The target is a KTSC domain-containing protein from Alteribacter.

Target sequence: MEMEFVQINDQQVKSLAYDDMNQQLHVRYQNGEYLVYYGVKKADYVALQGTADTAGFIDSKIALDYRSERMN

Starting design, an antibody Fv with heavy chain (H:) and light chain (L:), each numbered sequentially: VH: EVQLLESGGGLVQPGGSLRLSCAASGFTLRTYHTSWVRQAPGKGLEWVSAIQRRSSSTYYADSVKGRFTISRDNSKNTLYLQMNSLRAEDTAVYYCVKHGNYTIGSDPDDIYSWGRGTTVTVSS VL: QSVLTQPPSVSEAPGQRVTIACSGSSSNIGTASVSWYQQLPGKAPTLLIYYSNKRASGVSDRFSGSKSGTSASLAISGLQSEDEADYYCAAYDSSVGDDVFGGGTKVTVL

Predicted starting complex, target first:
């Protein structure tokens, strides 16, 4: 099943997708990098959707709590 | 320089207990996803347990669930595996593994590190 | 049984190319990147490939990795006697919450 990326109005983050079945947060950056964060709780994704500073929330919360990999 | 040094292996009878330690240096253990992986003699690699970065979520293979407990002591920068109710099939070399911590724009070359392993033998 | 499926062995003459298949599922290779490890006889495993196709530091460009769908492949070109080892694929699995491994493939240089 294809995930739908939501476009983000942010200087660093281009788009996000959350795979609820696998609890994976997909982040595509304006610089072309594509990262996946593993085991991300739904509550943290909901909080991320509500923030005014998407890149800041990722850097200060998601990136510190969860394992990630670069897909590209 | 990243280093992982496992200790605490030895010979133990079935039903016994051991605690494995993995002393980490060159990085802060709490900020990395870390795991125990084992290899029985002549066999392949088998994942055993993991503890997630700051979220501290823990995960166990079905074969060890309820018998093994992963933990870490951040003040000593040390990962532990408490092994109870040991069985002959738990005989293996146990490796401590540091997974990657990717930062945007960084060189990903220092993502995985493995220790030398410590040997656990469960035998009468 | 291992979660990821690899052939038990492959062999070729020196200078030739071998490929090692690694078959998984949508809960692992289908949504996560693949790592490859080399284990020389009597030694601990060492990382060869991460992020499916990136070589670890100091790894020869004779090693390459790829993935497509729920499968991955490691290729070794210009096969040399020092390449005789066991090779394991690994990938994060969302059901497990950590990496799962293939059963290993022994490479023999004829």
């Amino acid at each position: 099943m294809e995930m739908e990326f939501v476009q983000i109005n942010d200087q660093q983050v281009k788009s996000l997708a959350y795979d609820d079945m696998n609890q994976q947060l997909h982040v595509r950056y304006q610089n072309g990098e594509y990262l996946v964060y593993y085991g991300v709780k739904k509550a943290d994704y909901v909080a991320l959707q509500g923030t005014a500073d998407t890149a800041g929330f990722i850097d200060s919360k998601i990136a510190l709590d969860y394992r990630s990999e670069r897909m590209n | 320089e990243v280093q992982l040094l496992e200790s605490g292996g030895g010979l133990v009878q079935p039903g016994g207990s051991l605690r494995l330690s993995c002393a980490a240096s060159g990085f802060t253990l709490r900020t990395y996803h870390t795991s125990w992986v084992r290899q029985a003699p002549g066999k392949g690699l088998e994942w055993v347990s993991a503890i997630q970065r700051r979220s501290s979520s823990t995960y166990y293979a079905d074969s060890v669930k309820g018998r093994f407990t992963i933990s870490r002591d951040n003040s000593k920068n040390t990962l532990y595996l408490q092994m109870n109710s040991l069985r002959a099939e738990d005989t293996a070399v146990y490796y401590c593994v540091k997974h990657g911590n990717y930062t945007i724009g960084s060189d990903p070359d220092d993502i995985y590190s493995w220790g030398r392993g410590t040997t656990v033998t469960v035998s009468s | 049984q291992s979660v990821l499926t690899q052939p038990p062995s492959v062999s070729e003459a020196p200078g030739q190319r071998v490929t090692i298949a690694c078959s998984g599922s949508s809960s692992n290779i289908g949504t996560a990147s693949v790592s490859w490890y080399q284990q020389l006889p009597g030694k601990a495993p060492t990382l060869l490939i991460y992020y499916s196709n990136k070589r670890a530091s100091g790894v020869s460009d004779r090693f390459s990795g790829s993935k497509s769908g729920t499968s991955a492949s490691l290729a070794i070109s210009g096969l040399q006697s020092e390449d005789e080892a066991d090779y394991y694929c690994a990938a994060y699995d969302s059901s497990v919450g950590d990496d799962v491994f293939g059963g290993g493939t022994k490479v023999t240089v004829l």

Both the structures and the binding outcomes described here are computed from modeled complexes of target and binder; none was measured.

### Step 1: L:Tyr51His and L:Asp99Gly

The mutations L:Tyr51His, in the second light-chain loop (CDR-L2), and L:Asp99Gly, in CDR-L3, together came out far behind the starting design in the prediction. L:Tyr51 had rested against the target's Glu69 and Arg70, while L:Asp99 had formed a salt bridge with the target's Arg67. The model could not place the mutated binder with confidence, so the new contacts cannot be read. Losing a negative charge opposite Arg67 may have contributed, but the pair cannot be separated. The starting design remained the working design.

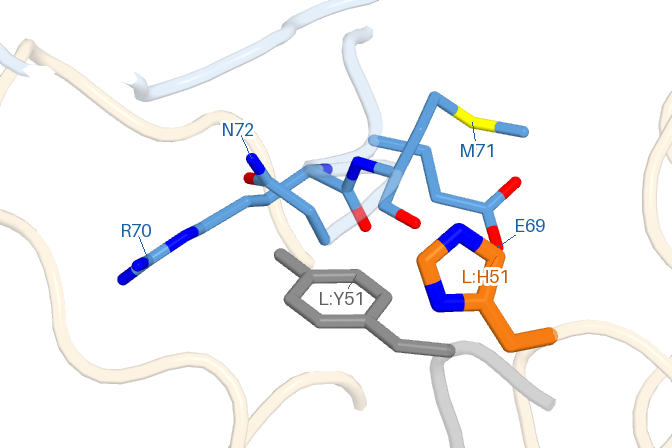
L:Tyr51His near target residues Glu69, Arg70, Met71 and Asn72, with the old side chain in gray, the new one in orange and the target in blue. Only one of the repeated predictions is pictured each time, with dashes for its possible hydrogen bonds; the description keeps to bonds found in a majority of the models.

### Step 2: L:Tyr92Ile

The mutation L:Tyr92Ile, in CDR-L3, came out about level with the working design, which was kept. L:Tyr92 had lain against the target's Tyr38; L:Ile92 did the same and also touched Arg67. Elsewhere, H:Tyr112 lost a hydrogen bond to Glu69, and L:Ser33 lost its contact with Met71. Isoleucine is smaller than tyrosine but still greasy, which probably let it keep its place against the Tyr38 ring.

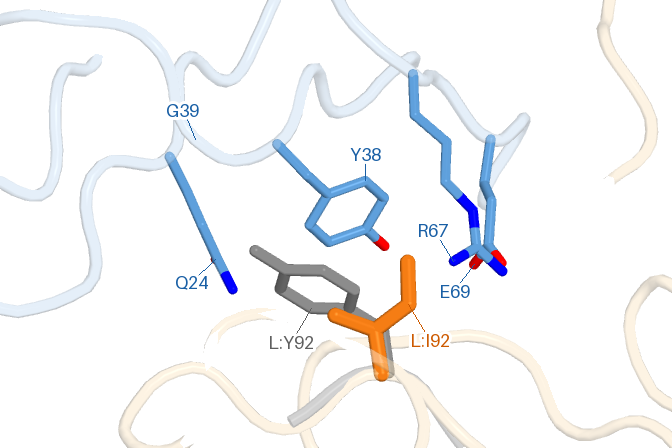
L:Tyr92Ile near target residues Gln24, Tyr38, Gly39, Arg67 and Glu69.

### Step 3: L:Ser26Thr

For L:Ser26Thr, in CDR-L1, the calculation showed no real preference, and the working design stayed as it was. Both serine and threonine sat at the margin of the interface, making only slight contact with the target's Asn22. L:Ser33 again lost its contact with Met71. The mutation adds one methyl group where there is little to touch, which likely explains the small effect.

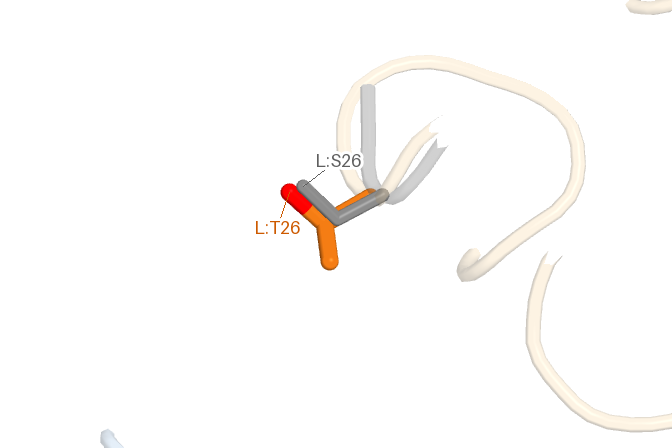
L:Ser26Thr, with no target residue close enough to be drawn.

### Step 4: H:Ser55Asp and H:Pro108Asp

The mutations H:Ser55Asp, in CDR-H2, and H:Pro108Asp, in CDR-H3, together were neither favored nor disfavored by the calculation, so the working design did not change. The side chain of H:Ser55 had hydrogen-bonded to the backbone of the target's Asp65. H:Asp55 lost that bond and only grazed Lys41, perhaps because an acidic group is a poor neighbor for Asp65. Position 108 had no steady contact before or after. H:Arg54 also moved close to Lys61, which carries the same charge.

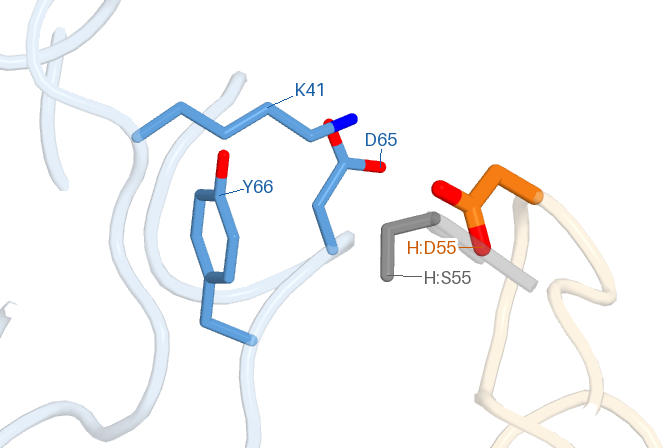
H:Ser55Asp near target residues Lys41, Asp65 and Tyr66.

### Step 5: L:Ser33Leu

The mutation L:Ser33Leu, in CDR-L1, came out ahead in the prediction and became the working design. L:Ser33 had bonded to the target's Glu69 through both its backbone and its side chain, and had touched Met71. L:Leu33 kept the backbone bond, gave up the side-chain bond, and lay against both Glu69 and Met71. The larger side chain probably covers more of the target than serine could. The gain came despite losses elsewhere: H:Tyr112's hydrogen bond to Glu69, L:Ala32's contact with Tyr38 and L:Tyr51's contact with Glu69.

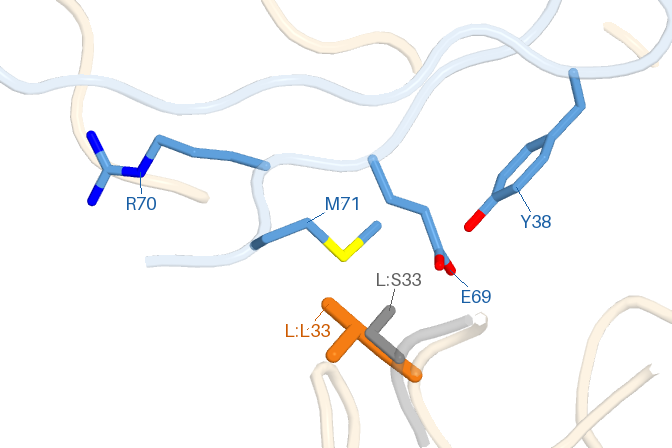
L:Ser33Leu near target residues Tyr38, Glu69, Arg70 and Met71.

### Step 6: H:Tyr102Trp

Disfavored by the calculation, H:Tyr102Trp in CDR-H3 was not carried forward. H:Tyr102 had hydrogen-bonded to the target's Glu33 and Arg70 while lying against Leu35 and Arg70. H:Trp102 kept none of this and made only a backbone hydrogen bond to Ser68. Tryptophan is also aromatic, but it is bulkier and lacks tyrosine's hydroxyl, a likely reason for the loss. Around it, H:Arg53 lost its contact with Tyr66 and H:His99 its contact with Arg67, although H:Arg54 gained a hydrogen bond to the backbone of Ser60.

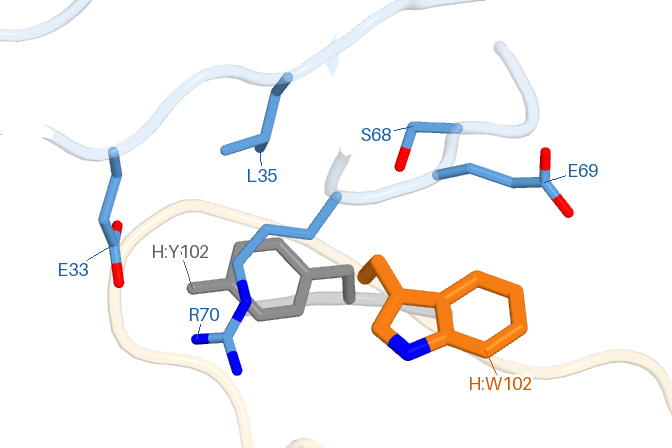
H:Tyr102Trp near target residues Glu33, Leu35, Ser68, Glu69 and Arg70.

### Step 7: H:Ser106Ala

The mutation H:Ser106Ala, in CDR-H3, came out about even with the working design, which was retained. H:Ser106 had made only marginal contact with the target's Arg70, and H:Ala106 made no steady contact at all. Removing a hydroxyl that was doing little there would be expected to change little.

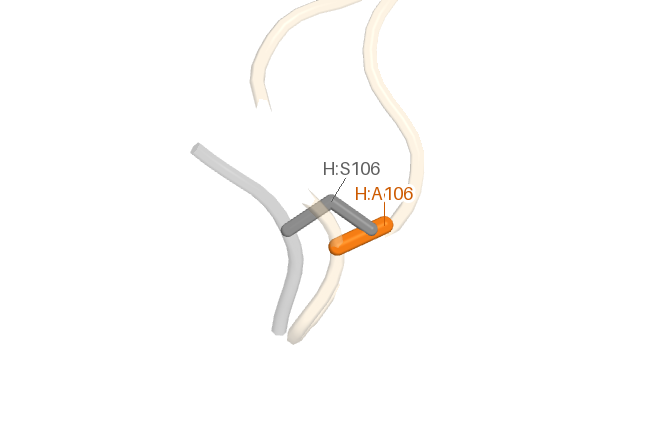
H:Ser106Ala, with no target residue close enough to be drawn.

### Step 8: L:Tyr92Ile, now beside L:Leu33

Made this time on the design carrying L:Leu33, L:Tyr92Ile came out far ahead in the prediction and was carried forward. The residue's own contacts hardly explain this, since tyrosine and isoleucine both lay against the target's Tyr38 and Arg67. The changes were in its neighbors. L:Ala32 regained Tyr38, and L:Tyr51 regained Glu69 and added a side-chain hydrogen bond to the backbone of Arg70. Against that, H:Arg53 lost its hydrogen bond and its contact with Tyr66. The same mutation had been level in Step 2, so its predicted value seems to depend on the surrounding design.

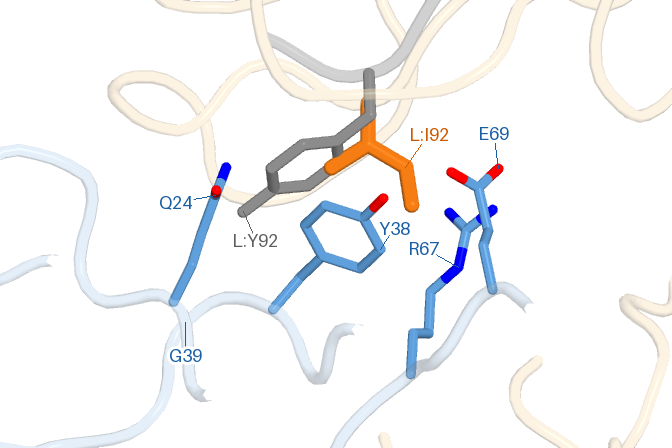
L:Tyr92Ile near target residues Gln24, Tyr38, Gly39, Arg67 and Glu69.

### Step 9: H:Tyr102Lys and H:Ile104Phe

Together, H:Tyr102Lys and H:Ile104Phe, both in CDR-H3, came out far behind, and the working design stood. H:Tyr102's bonds to the target's Glu33 and Arg70 disappeared, leaving H:Lys102 against Ser68 with a backbone hydrogen bond there. H:Ile104 had lain against Tyr29, Glu33 and Leu35; H:Phe104 kept Tyr29 but otherwise shifted to Gln12 and Asn31. A positive lysine is probably unwelcome near Arg70, though the two mutations cannot be judged separately.

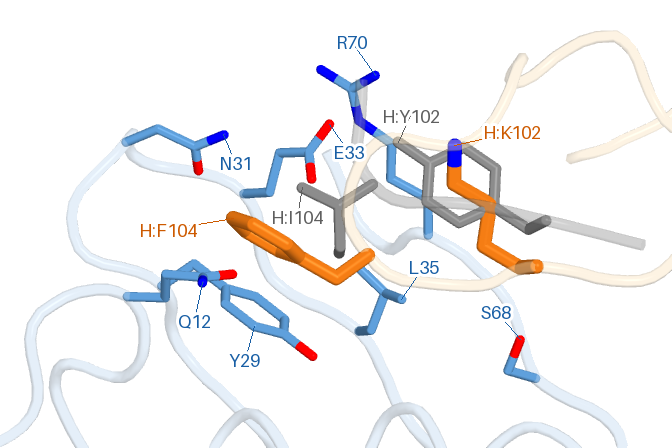
H:Tyr102Lys and H:Ile104Phe near target residues Gln12, Tyr29, Asn31, Glu33, Leu35, Ser68 and Arg70.

### Step 10: H:Gly105Val

The calculation disfavored H:Gly105Val, in CDR-H3, and the working design was unchanged. The backbone of H:Gly105 had hydrogen-bonded to the target's Glu33; H:Val105 made no steady contact. H:Tyr102 next to it in the loop lost its hydrogen bonds to Glu33 and Arg70, and L:Tyr51 lost its bond to the backbone of Arg70. Glycine has no side chain, so valine's added bulk probably disturbed a tight spot.

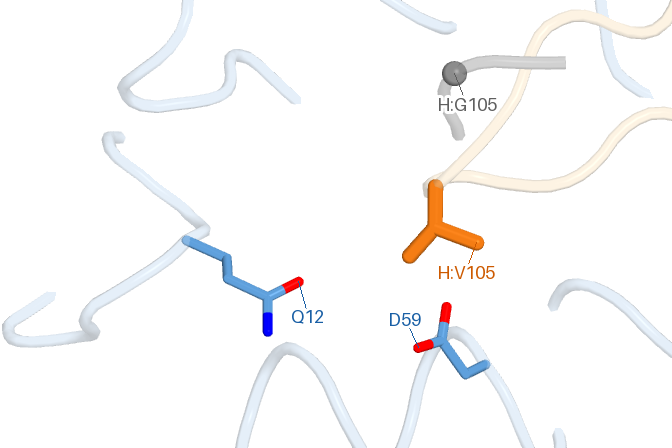
H:Gly105Val near target residues Gln12 and Asp59, with the old binder laid onto the new pose.

### Step 11: L:Asp98Glu

The mutation L:Asp98Glu, in CDR-L3, came out behind in the prediction and was dropped. Both side chains are negative, and both formed a salt bridge with the target's Arg67, so the contacts do not explain the result. Glutamate is longer by one carbon, and that extra length may suit the site less well.

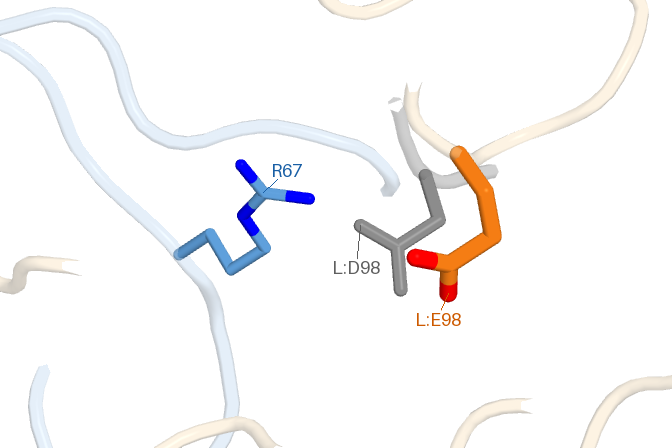
L:Asp98Glu near target residue Arg67.

### Step 12: L:Thr31Leu and L:Tyr51Val

The mutations L:Thr31Leu, in CDR-L1, and L:Tyr51Val, in CDR-L2, were together strongly disfavored by the calculation, leaving the working design in place. L:Thr31 had hydrogen-bonded to the target's Gln24; L:Leu31 bonded there through its backbone and lay against Asn22 and Gln24. L:Tyr51 had touched Glu69 and Arg70 and bonded to the backbone of Arg70, whereas L:Val51 only grazed Arg70. Valine is small and has no polar group to replace that bond, a plausible cause, though the pair was not separated.

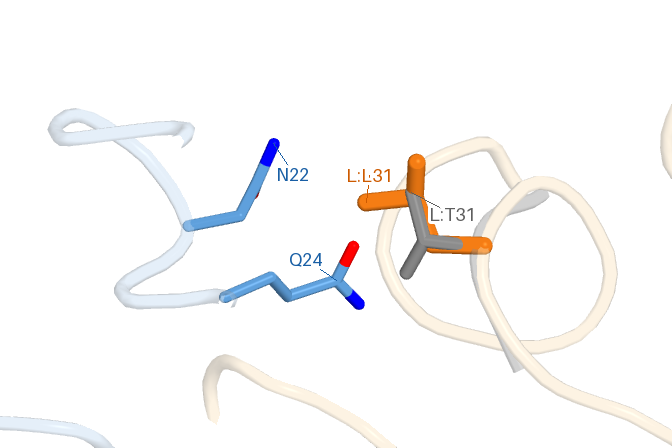
L:Thr31Leu near target residues Asn22 and Gln24.

### Step 13: H:Gly105Tyr

With H:Gly105Tyr, the design came out behind in the prediction, and the working design was kept. The backbone hydrogen bond to the target's Glu33 was lost, and H:Tyr105 just grazed Gln12. L:Tyr51 also lost its hydrogen bond to the backbone of Arg70 and its contact with that residue. As with valine, the likely problem was a side chain where glycine had none.

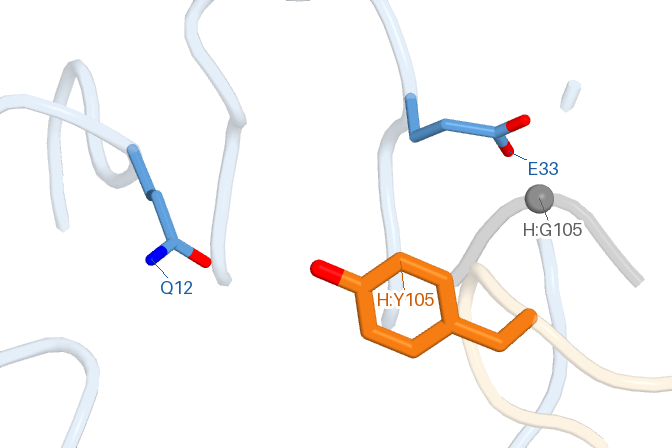
H:Gly105Tyr near target residues Gln12 and Glu33.

### Step 14: H:Ile104Gly and L:Asp99Tyr

The mutations H:Ile104Gly, in CDR-H3, and L:Asp99Tyr, in CDR-L3, together came out far behind, so neither was carried forward. H:Ile104 had covered the target's Tyr29, Glu33 and Leu35, while H:Gly104 made no steady contact. L:Asp99 lost its salt bridge with Arg67, and L:Tyr99 only skimmed Arg67 and Glu69. H:Gly105's backbone bond to Glu33 went too. Lost greasy surface and lost charge could each have hurt; the pair leaves their shares unknown.

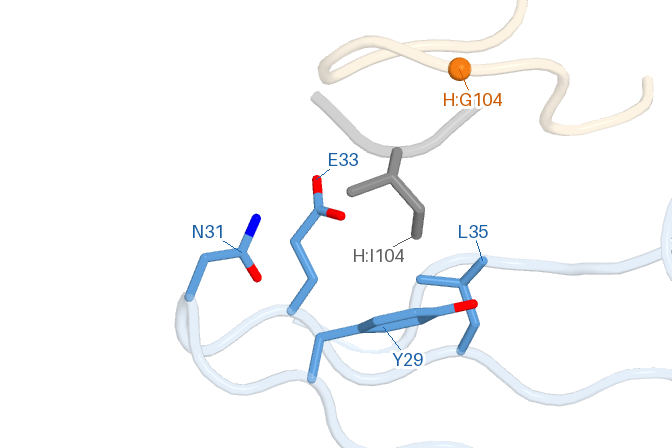
H:Ile104Gly near target residues Tyr29, Asn31, Glu33 and Leu35.

### Step 15: H:Arg53Phe and L:Asp99Gly

Also strongly disfavored by the calculation was the pair H:Arg53Phe, in CDR-H2, and L:Asp99Gly, and the working design held. H:Arg53's side chain had hydrogen-bonded to the backbone of the target's Ala63 and lain against Leu64; H:Phe53 kept only Leu64. L:Gly99 lost the salt bridge with Arg67. Neither replacement has a charged or polar side chain to restore what was lost, which may explain the drop, but not how much each contributed.

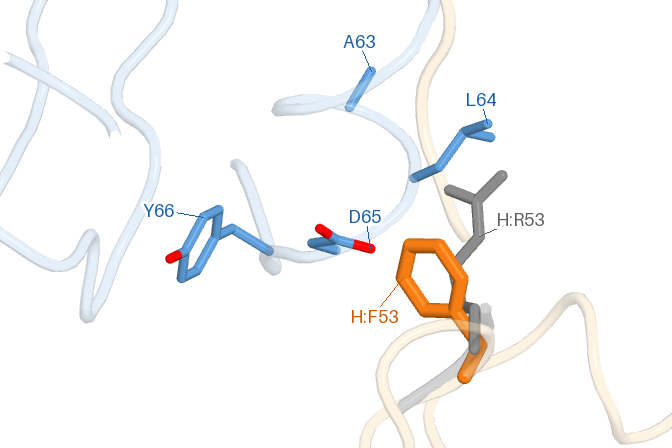
H:Arg53Phe near target residues Ala63, Leu64, Asp65 and Tyr66.

### Step 16: H:His99Tyr and L:Leu33His

The mutations H:His99Tyr, in CDR-H3, and L:Leu33His, in CDR-L1, together came out ahead in the prediction and became the working design. H:Tyr99 still lay against the target's Arg67 but lost histidine's hydrogen bond to it. L:His33 kept the backbone bond to Glu69 and contact with that residue, and exchanged Met71 for a side-chain hydrogen bond to the backbone of Arg70. Histidine's polar ring, able to form that bond, may have helped, though the credit cannot be divided. H:Arg53 also gained a bond to the backbone of Leu64, while L:Ser94 lost one to Asn22.

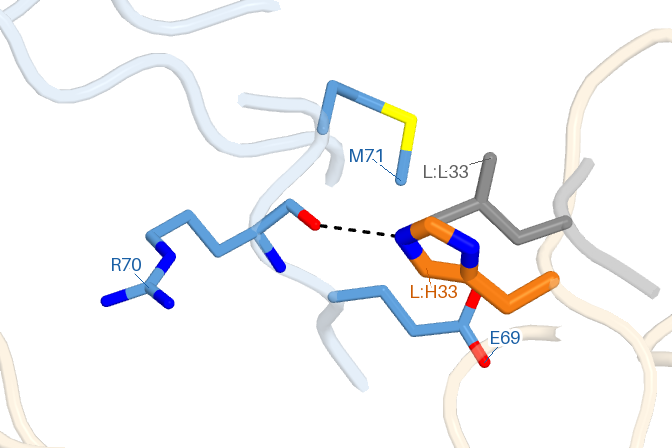
L:Leu33His near target residues Glu69, Arg70 and Met71.

### Step 17: H:Gly105Arg

The mutation H:Gly105Arg came out far behind in the prediction, and the working design was retained. The backbone hydrogen bond to the target's Glu33 was lost, and H:Arg105 barely reached Gln12 and Glu33. H:Tyr102 lost its bonds to Glu33 and Arg70 and its contact with Leu35, touching Glu69 instead. Even a positive charge near acidic Glu33 did not compensate, probably because the side chain was too large for the spot.

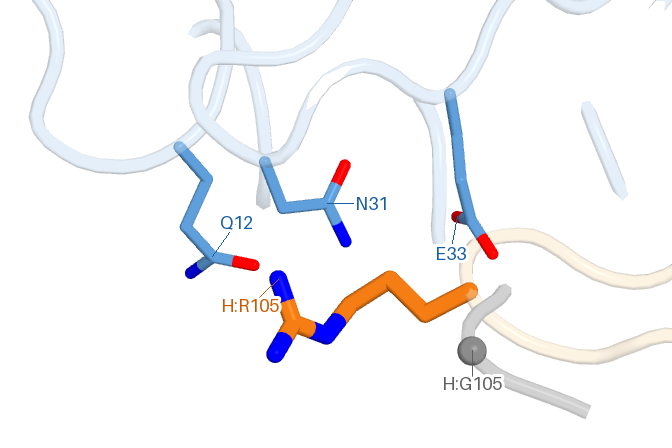
H:Gly105Arg near target residues Gln12, Asn31 and Glu33.

### Step 18: H:Gln52Asn and H:Tyr102Asp

Together, H:Gln52Asn, in CDR-H2, and H:Tyr102Asp, in CDR-H3, were strongly disfavored by the calculation and were not adopted. H:Asn52 kept contact with the target's Asp65 and added a side-chain bond to its backbone. H:Asp102, however, lost Glu33, Leu35 and Arg70, resting against Ser68 and Glu69 instead. An acidic side chain is probably a poor match near Glu33 and Glu69, though the pair was not separated. H:Arg54 and H:Ser55 also lost backbone bonds to Asp65.

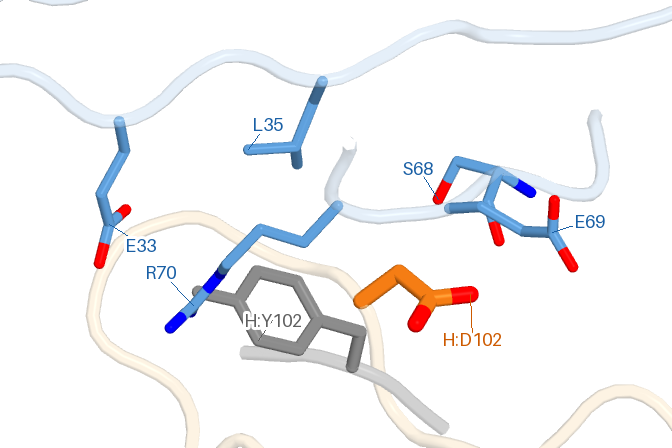
H:Tyr102Asp near target residues Glu33, Leu35, Ser68, Glu69 and Arg70.

### The final design

The best design overall was the one from Step 16, predicted to be far better than the start. It differs by three mutations: H:His99Tyr, L:Ser33His and L:Tyr92Ile.

Final design: VH: EVQLLESGGGLVQPGGSLRLSCAASGFTLRTYHTSWVRQAPGKGLEWVSAIQRRSSSTYYADSVKGRFTISRDNSKNTLYLQMNSLRAEDTAVYYCVKYGNYTIGSDPDDIYSWGRGTTVTVSS VL: QSVLTQPPSVSEAPGQRVTIACSGSSSNIGTAHVSWYQQLPGKAPTLLIYYSNKRASGVSDRFSGSKSGTSASLAISGLQSEDEADYYCAAIDSSVGDDVFGGGTKVTVL

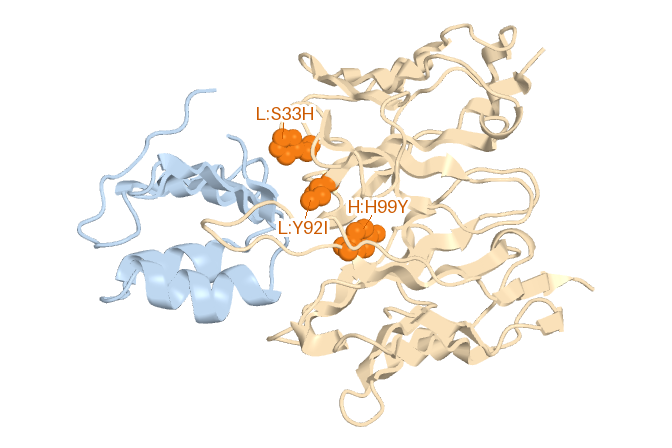
The whole final complex, with the target in pale blue, the binder in pale orange and the side chains that differ from the start as orange spheres.

### What this target wants from a binder

The predictions favor a heavy-chain CDR-H3 that keeps glycine at H:105. Valine, tyrosine and arginine each came out behind there on their own, and each lost the backbone bond to Glu33. They also favor tyrosine at H:102, which reaches Glu33, Leu35 and Arg70. Tryptophan alone was worse, and lysine and aspartate fared badly in pairs. A greasy, mid-sized residue at H:104 looks sensible, but glycine and phenylalanine were tried only alongside other mutations.

Opposite the target's Arg67, negative charge appears useful. At L:98, aspartate was preferred even to glutamate. At L:99, every replacement of aspartate did badly, but always with a partner, so its own share is uncertain. The same doubt applies to L:Tyr51, which serves Glu69 and Arg70, and to H:Arg53, which bonds to backbone near Leu64.

At L:33, a side chain larger than serine was favored: leucine on its own, then histidine together with H:Tyr99. Isoleucine at L:92 suits Tyr38 and Arg67, though its predicted benefit appeared only once L:33 had changed. The edge positions L:26 and H:106 tolerated small changes and offered little gain. The main things to avoid are bulk at H:105, loss of the tyrosine at H:102, and careless removal of the acidic groups facing Arg67.